Side-chain replacements in a nanobody against D,D-heptose 1,7-bisphosphate phosphatase

Target, the Prochlorococcus phosphatase: MLDNGHHINFFYNNKLFLPKDNKLRPALFLDRDGVIIKEKHFISKATDVELENGINDLIYLANMLQLPIVIITNQSGIARKITKWENYFKVTEKMINLINKDNTIIAIYANGLGTESPNYSWRKPSPSMILNAANYLKLDLSKSLLVGDRLSDLISGFNAGLLNLFHVRTGHGNLEREDVKKFFSKNDHSDLIKIKYINKIGEELFHDLQVLVGQQ

Starting nanobody (VHH): QVQLVESGGGSVQAGGSLRLSCAASGTTSDIVAFGWFRQAPGKEREGVAALFWFSGAKYYADSVKGRFTVSLDNAKNTVYLQMNSLKPEDTALYYCAAYKLLQNGPGSYSLKIYWGQGTQVTVSA

This is the structural model for those sequences.
């Protein structure tokens, strides 16, 4: 059984896995729980996997834009020994089977380490998973976007240098919305961060994605 | 605490160049980004350039893009602003900023901004 604390799924057969010309390109970074699949406390069974509303439409749009998707997830259940990597793999397989086959998902990064291992942990809000993905998959973080439901998702993106950040109310998002606003509002002297507050994946996000990526 | 000391300001004729430096000292762990800002008399402070520590990502205001370059010397904890093709409208007090991520408890974070005292840049016609 794997106990290396981290896991990466690479979809190297995806046409977008690496750029043809070795030039950096934008990507869409997504949290898993509360963004792609509905939040279920320490989800461990494939039968509990349910896609969030709007996610297949988002994936279709990313395919039209030829925009790689990288999934970034904290697996707190594994870190706390409540769930195991076998559970994670079953959930992941089910999630992928529910998603459209013509998707642009090129990697899934999962942190299984807790706060007891801070120096080597990929745990969000550390930018480590995003930085690793950018280096290995040739991603331009300055042109990339992130959608998350938790403050730690958005801080992970900010620490990596992503300026286009979207907070959704799904998952933990409604509970954390005010904390997210408070964190980013303290940057009154900086126009660096382009955070958008939306209720769910839907037309507002789709419009902004087309504008930000389609005009590049 | 983080202390920022700017240097390299001065007077120059239009078309000239200056290089600003910002040396960071103190507890510089958890700095995630540096920024350069400027403020002309009677105007609001505006962002000029930014650099993110871990990714190396760089950002520029449209008014300076192509003329200004931000860089970082990791060994010296010093960020630079190379200003070329200077114009009279670049005249301002230039500030360095450092963004430090603080953890206030489990799941509780804040971003603290530290400012330097500023260095004057004057560009004459």
């Amino acid at each position: 059984m794997l106990d290396n604390g981290h896991h990466i799924n690479f979809f190297y057969n995806n046409k977008l896995f690496l750029p043809k010309d070795n030039k950096l390109r934008p990507a869409l970074f997504l949290d898993r729980d509360g963004v792609i699949i509905k939040e279920k406390h320490f989800i461990s069974k494939a039968t509990d996997v349910e896609l969030e509303n709007g996610i297949n439409d988002l994936i279709y749009l990313a395919n039209m834009l030829q925009l790689p998707i990288v999934i970034i997830t904290n697996q707190s259940g594994i870190a706390r020994k409540i769930t195991k990597w076998e559970n994670y793999f079953k959930v992941t397989e089910k999630m992928i089977n529910l998603i459209n086959k013509d998707n642009t998902i090129i990697a899934i990064y999962a942190n299984g380490l807790g706060t007891e291992s801070p120096n080597y942990s990929w745990r969000k809000p550390s930018p480590s998973m995003i930085l690793n993905a950018a280096n290995y998959l040739k991603l331009d973080l300055s042109k990339s976007l992130l959608v998350g439901d938790r403050l730690s998702d958005l801080i992970s993106g900010f620490n990596a240098g992503l300026l286009n950040l979207f907070h959704v109310r799904t998952g933990h998002g409604n509970l954390e919305r005010e904390d997210v606003k408070k964190f980013f509002s303290k940057n009154d002297h900086s126009d660096l961060i382009k955070i958008k507050y939306i209720n769910k994946i839907g037309e507002e996000l789709f419009h902004d994605l087309q504008v930000l990526v389609g005009q590049q | 605490q983080v202390q920022l000391v700017e240097s390299g300001g001065g007077s120059v004729q239009a078309g000239g160049s200056l290089r600003l430096s910002c040396a960071a000292s103190g507890t510089t762990s958890d700095i995630v980004a540096f920024g350069w800002f400027r403020q002309a008399p009677g105007k609001e402070r505006e962002g000029v350039a930014a650099l993110f520590w871990f990714s190396g990502a760089k950002y520029y205001a449209d008014s300076v893009k192509g003329r200004f370059t931000v860089s970082l010397d990791n060994a010296k904890n010093t960020v630079y602003l190379q200003m070329n093709s200077l114009k009279p409208e670049d005249t301002a007090l230039y500030y360095c900023a450092a963004y430090k991520l603080l953890q206030n408890g489990p799941g509780s974070y804040s971003l603290k901004i530290y400012w330097g005292q500023g260095t004057q840049v004057t560009v004459s016609a």

The site combines a nonpolar helical patch (target I155, F158 and F183) with neighbouring loops. The binder's CDR3 covers the patch, while its CDR2 lies along target A160, G161 and L163. Numbering is sequential along each chain and follows no antibody scheme. All structures and binding effects here are computed, not measured.

Round 1. The replacements are F54->Y + Y109->W + I113->V. Binder F54 rests on target P127 and L131, Y109 lies against target P125 and I155, and I113 grazes target K186 and N187. In the model, the combination seems to help binding, and it becomes the incumbent. W109 keeps the tyrosine's partners and adds target F183, while Y54 loosens and V113 has no stable contact. The larger indole plausibly supplies the gain, although it is not tested alone.

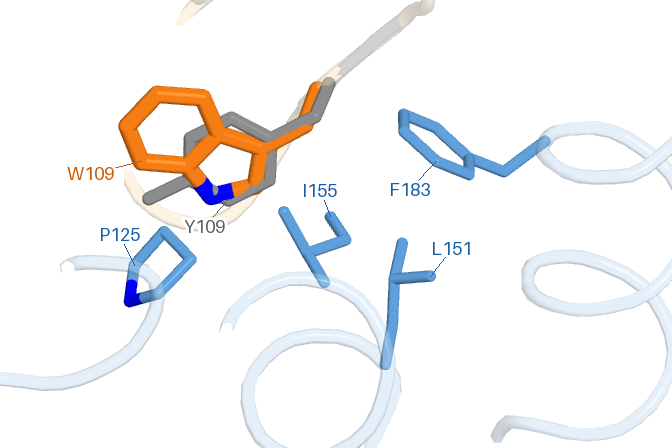
Y109->W near target P125, I155 and F183, with the old side chain gray, the new one orange and target residues blue. Throughout, dashed lines are the polar contacts of just the one model drawn; only those that persist from model to model count as bonds in the text.

Round 2. In D30->S + S55->I + Y99->W, the outgoing S55 hydrogen-bonds to the backbone of target A160, while D30 and Y99 brush target N119 and H189, respectively. Predicted binding is much lower, and the incumbent stays. The variant has no reliable placement. Isoleucine lacks serine's hydroxyl, but any of the replacements could be responsible.

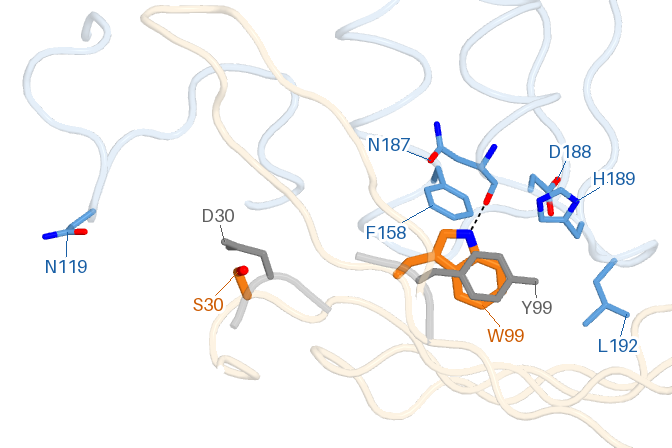
Y99->W and D30->S with target N119, N187 and H189.

Round 3. Y59->N + L101->N + L111->Y alters both main binding loops. Y59 contacts target S142 and L163 and hydrogen-bonds to the target G161 backbone, and the leucines together cover the helical patch. On evaluation, the set greatly hurts predicted binding and is dropped. No dependable complex emerges, possibly because the asparagines remove nonpolar packing surface.

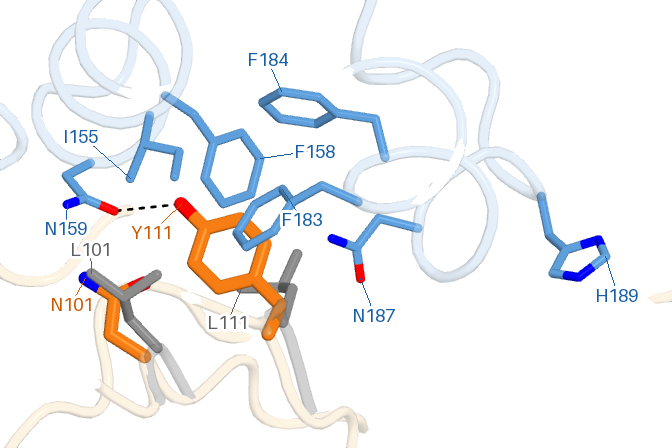
L111->Y and L101->N with target I155, F158 and F183.

Round 4. A50->E + S55->T + L101->R changes residues that respectively graze target L192, bond to target A160, and rest on target I155 and F183. The variant is predicted to bind far less strongly and is set aside. Its pose is uncertain, though charges beside nonpolar surfaces may pay a penalty for shedding water.

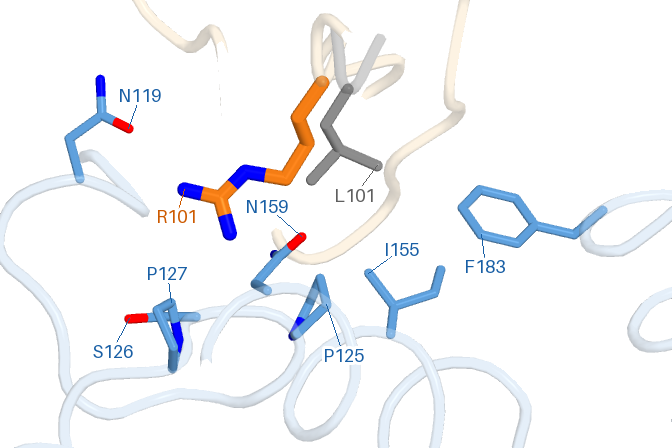
L101->R laid onto the incumbent's pose, near target I155, N159 and F183.

Round 5. S55->D + Y59->F replaces the residues that hydrogen-bond to the target backbone at A160 and G161. Computed binding is sharply down against the incumbent, which stands. The model cannot place the variant with confidence. Both hydroxyls are gone, which suggests that at least one helps anchor CDR2, although the added charge may also matter.

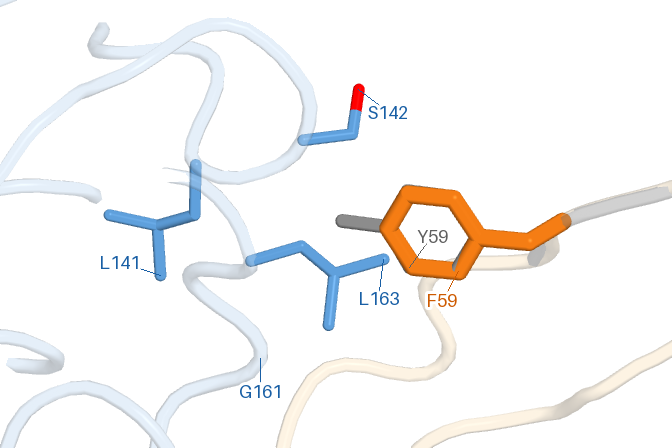
Y59->F laid onto the incumbent's pose, beside target S142, G161 and L163.

Round 6. K112->N changes a CDR3 lysine with no lasting target contact. The replacement seems to hurt modelled binding and is not kept. N112 only skims target K186, so the contacts do not explain the loss.

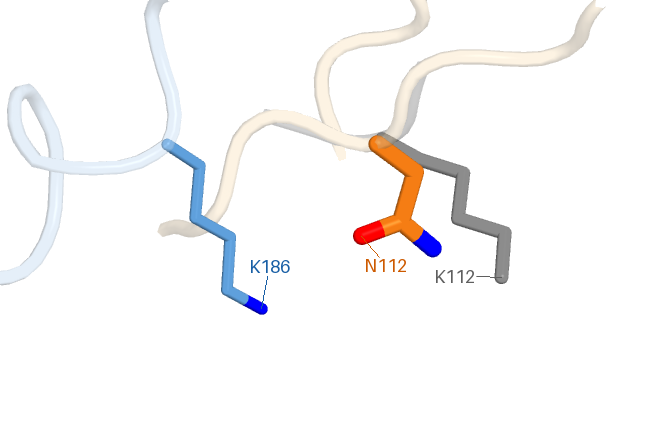
K112->N beside target K186.

Round 7. S110->Y replaces a CDR3 serine in marginal contact with target F183. Predicted binding is much lower than for the incumbent, so serine stays. The tyrosine touches F183 just as lightly, and the contacts offer no reason for so large a drop.

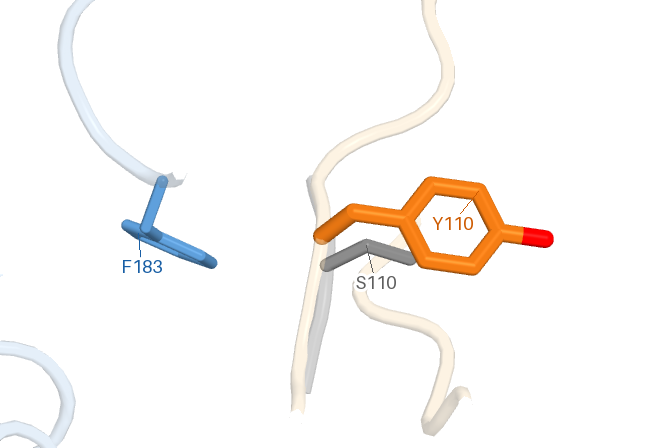
S110->Y beside target F183.

Round 8. D30->Q + V32->Y alters CDR1, where D30 brushes target N119 and V32 sits against target N159. The pair severely hurts computed binding and is discarded. No trustworthy pose results. Tyrosine may be too bulky for the valine's space, but its effect cannot be separated from that of the lost charge.

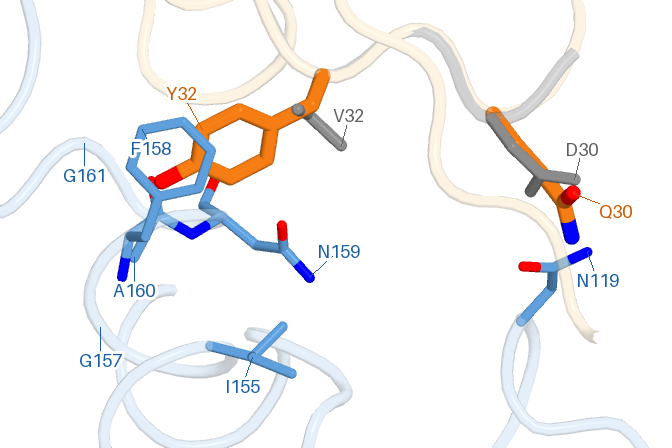
V32->Y and D30->Q laid onto the incumbent's pose, near target N119, F158 and N159.

Round 9. L101->V shortens a CDR3 side chain that lies on target I155 and F183. The variant is expected to bind far more strongly and becomes the incumbent. V101 retains both partners and adds target F158, while binder A50 now meets target L192. A compact side chain that is still nonpolar, unlike the earlier asparagine and arginine, probably lets the binder seat more closely.

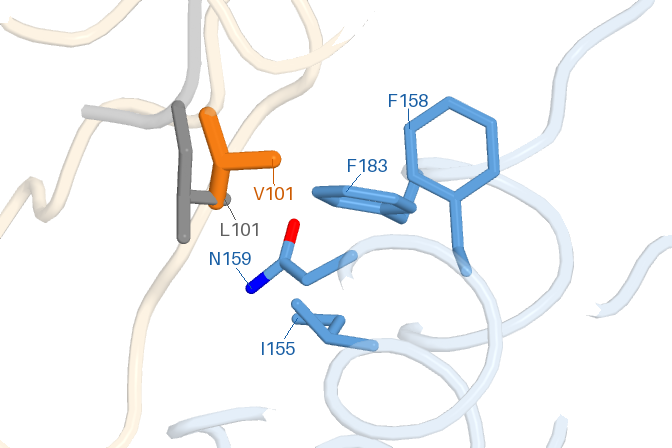
L101->V among target I155, F158 and F183.

Round 10. The replacements are Y54->F + Y59->F + S110->R. In the incumbent, Y54 contacts target L131, Y59 holds target S142, L163 and the G161 backbone, and S110 grazes target F183. Predicted binding is down, and none is adopted. F54 and R110 touch what their predecessors did. F59 keeps target L163 and reaches L192, but gives up S142 and the hydrogen bond, a likely source of the decline.

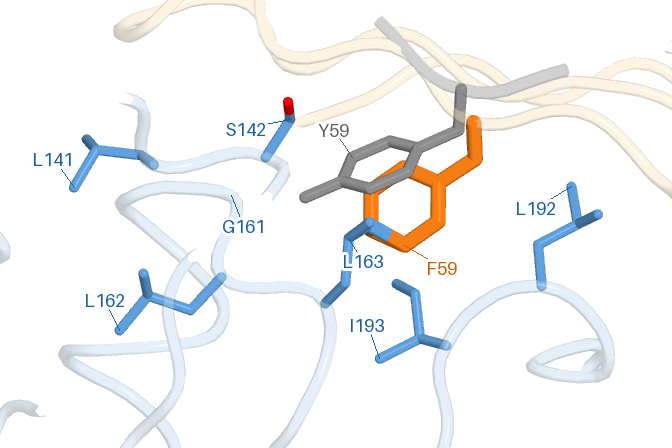
Y59->F with target S142, G161, L163 and L192.

Round 11. S55->L changes only the serine bonded to the target A160 backbone. This appears to hurt predicted binding, and the incumbent remains. L55 leans on target L131 but loses the bond, so nonpolar contact here seems a poor trade for a well-placed hydroxyl.

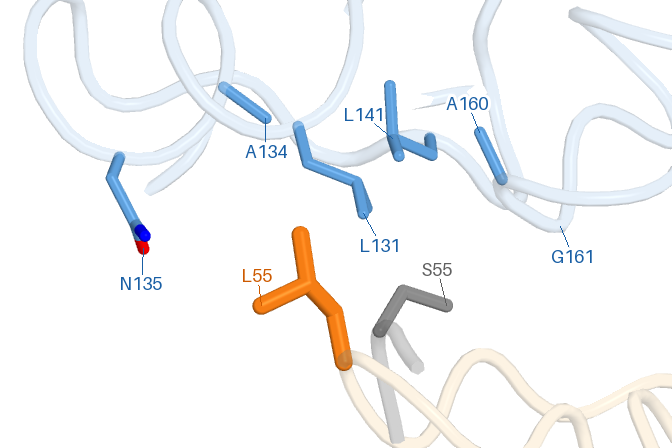
S55->L near target L131 and A160.

Round 12. F52->L + L111->G involves binder F52, on target F158, G161 and L163, and binder L111, on target F158 and F183. Modelled binding is far lower, and the pair is rejected. The binding mode is unresolved. Shrinking both residues plausibly leaves target F158 poorly covered, and glycine may also loosen CDR3.

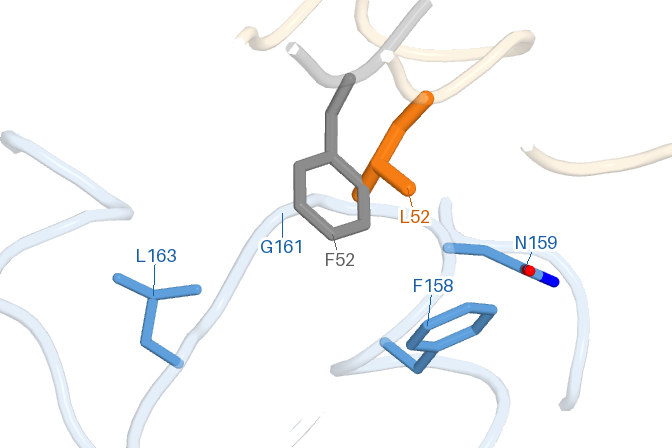
F52->L with target F158, G161 and L163.

Round 13. F52->Y + L111->I changes the same residues around target F158. On evaluation, the pair hurts predicted binding and is not retained. Both keep their partners, and Y52 adds packing and a backbone hydrogen bond with target L192. Binder V32 gains contact with target N159, and binder S55 with target L141 and G161. However, S55 and Y59 lose their bonds to the target backbone, and Y59 leaves target S142. The new bond may come at the cost of shifting CDR2 off its existing anchors.

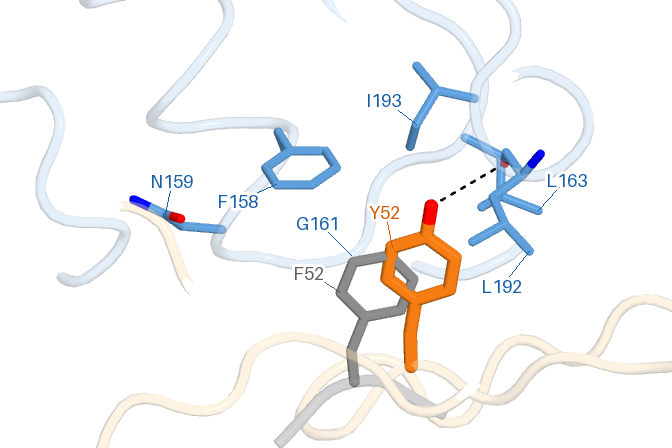
F52->Y with target F158, G161, L163 and L192.

Round 14. F52->A + Y54->V + Y59->D replaces CDR2 rings whose partners include target F158, L131 and L163, respectively. The variant is predicted to bind much less strongly, leaving the incumbent in place. A52 retains only target G161, and D59 merely skims target L163, L192 and K194. V54 meets target L131 and A160, and binder S55 and A57 pick up target L141 and S142. These contacts apparently cannot offset the lost ring packing and hydrogen bond.

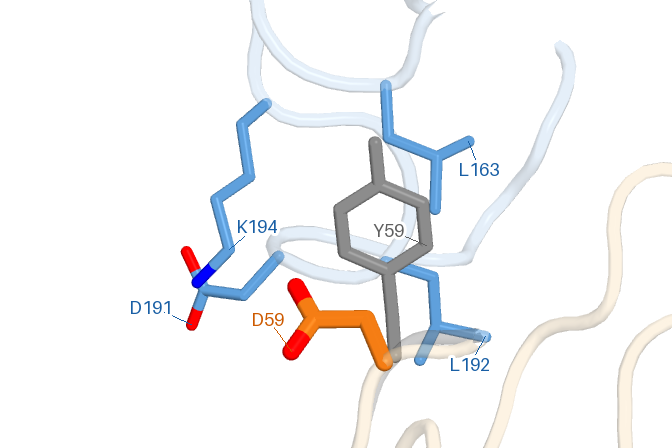
Y59->D near target L163, L192 and K194, with the incumbent laid onto the variant's pose.

Round 15. A57->L + S110->E changes peripheral residues: A57 lightly touches target S142 and G161, and S110 grazes target F183. Computed binding is up, and this variant becomes the incumbent. L57 settles against target L141, S142 and G161, and E110 forms a salt bridge with target K186. Binder Y54 shifts from target L131 to P127, and binder A50 leaves target L192. Either replacement could carry the gain. Pairing with the lysine would explain why glutamate suits a position where tyrosine and arginine appeared only in poorer variants.

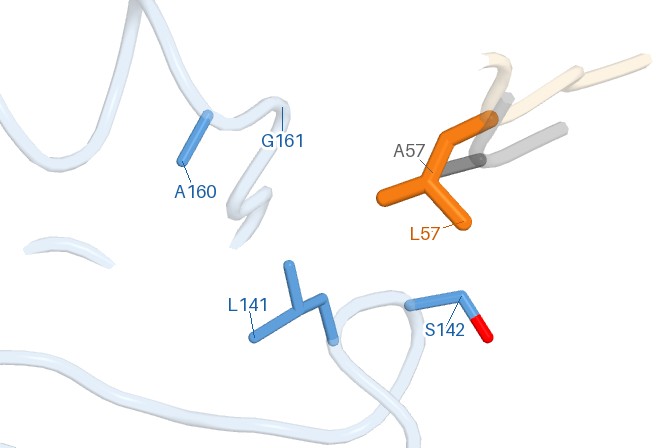
A57->L with target L141, S142 and G161.

Round 16. The replacements are F52->W + Y59->W + L111->V. F52 contacts target F158, G161 and I193; Y59 holds target S142, G161 and L163; and L111 covers target F158, F183 and N187. The set seems to hurt modelled binding greatly and is dropped. W52 bonds to the target F158 backbone and touches G161 and L163, but W59 contacts only target L192 and V111 only target F183. Binder A50 regains target L192, while the E110 salt bridge disappears. The larger rings may displace CDR2 as the valine uncovers part of the patch.

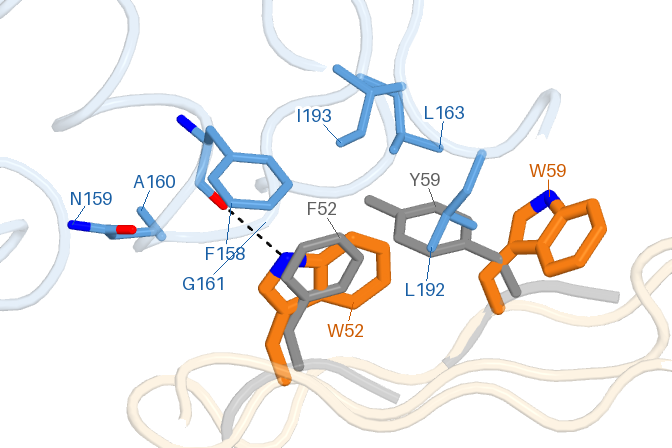
F52->W and Y59->W with target F158, G161, L163 and L192.

Round 17. Y54->R + S55->F + Y99->G changes residues that engage target P127, the A160 backbone and N187, respectively. Predicted binding is far lower, and the incumbent is unchanged. With no reliable pose the cause stays open, though losing the S55 hydroxyl probably contributes, as in round 11.

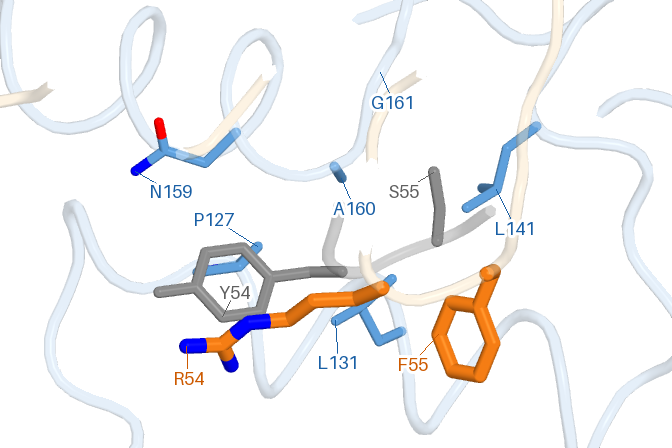
S55->F and Y54->R laid onto the incumbent's pose, near target P127, L131 and A160.

The best design is the round 15 variant, carrying F54->Y + A57->L + L101->V + Y109->W + S110->E + I113->V. It is predicted to bind far better than the starting nanobody, with a confidently modelled interface.

Final sequence: QVQLVESGGGSVQAGGSLRLSCAASGTTSDIVAFGWFRQAPGKEREGVAALFWYSGLKYYADSVKGRFTVSLDNAKNTVYLQMNSLKPEDTALYYCAAYKVLQNGPGSWELKVYWGQGTQVTVSA

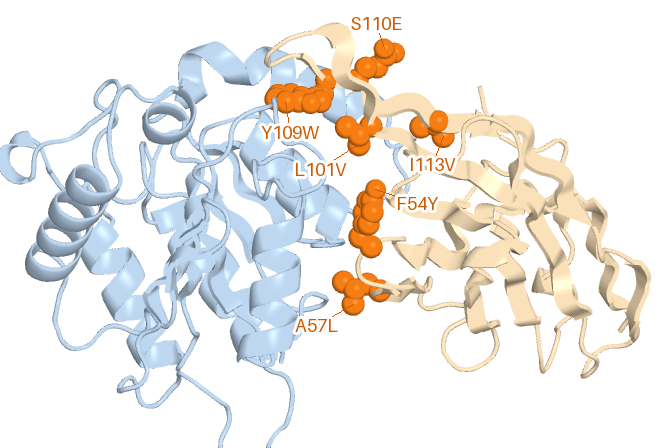
The final complex, with the target pale blue, the binder pale orange and side chains that differ from the start as orange spheres.

The predictions favor close nonpolar coverage of target I155, F158 and F183 by binder F52, V101, W109 and L111. Compact valine at position 101 has the clearest support, as the only gain tested alone. The broad W109 ring also reaches target P125, L151 and S152. Along the target loop, the models prefer serine at binder position 55 and tyrosine at 59, hydrogen-bonded to the backbone of target A160 and G161. At the edges they favor, as a pair, leucine at 57 against target L141 and S142 and glutamate at 110 facing target K186. Binder V32, Y99 and framework W115 complete the interface on target F158, N187 and D188, respectively.

The predictions disfavor trading the CDR2 hydrogen bonds for extra packing. Variants that resize binder F52 or L111, or put a polar or charged residue at 101, also fare worse, although that evidence comes from combined replacements. Tyrosine at 110 and asparagine at 112 each lower predicted binding, so even binder positions with little target contact cannot be assumed free to change.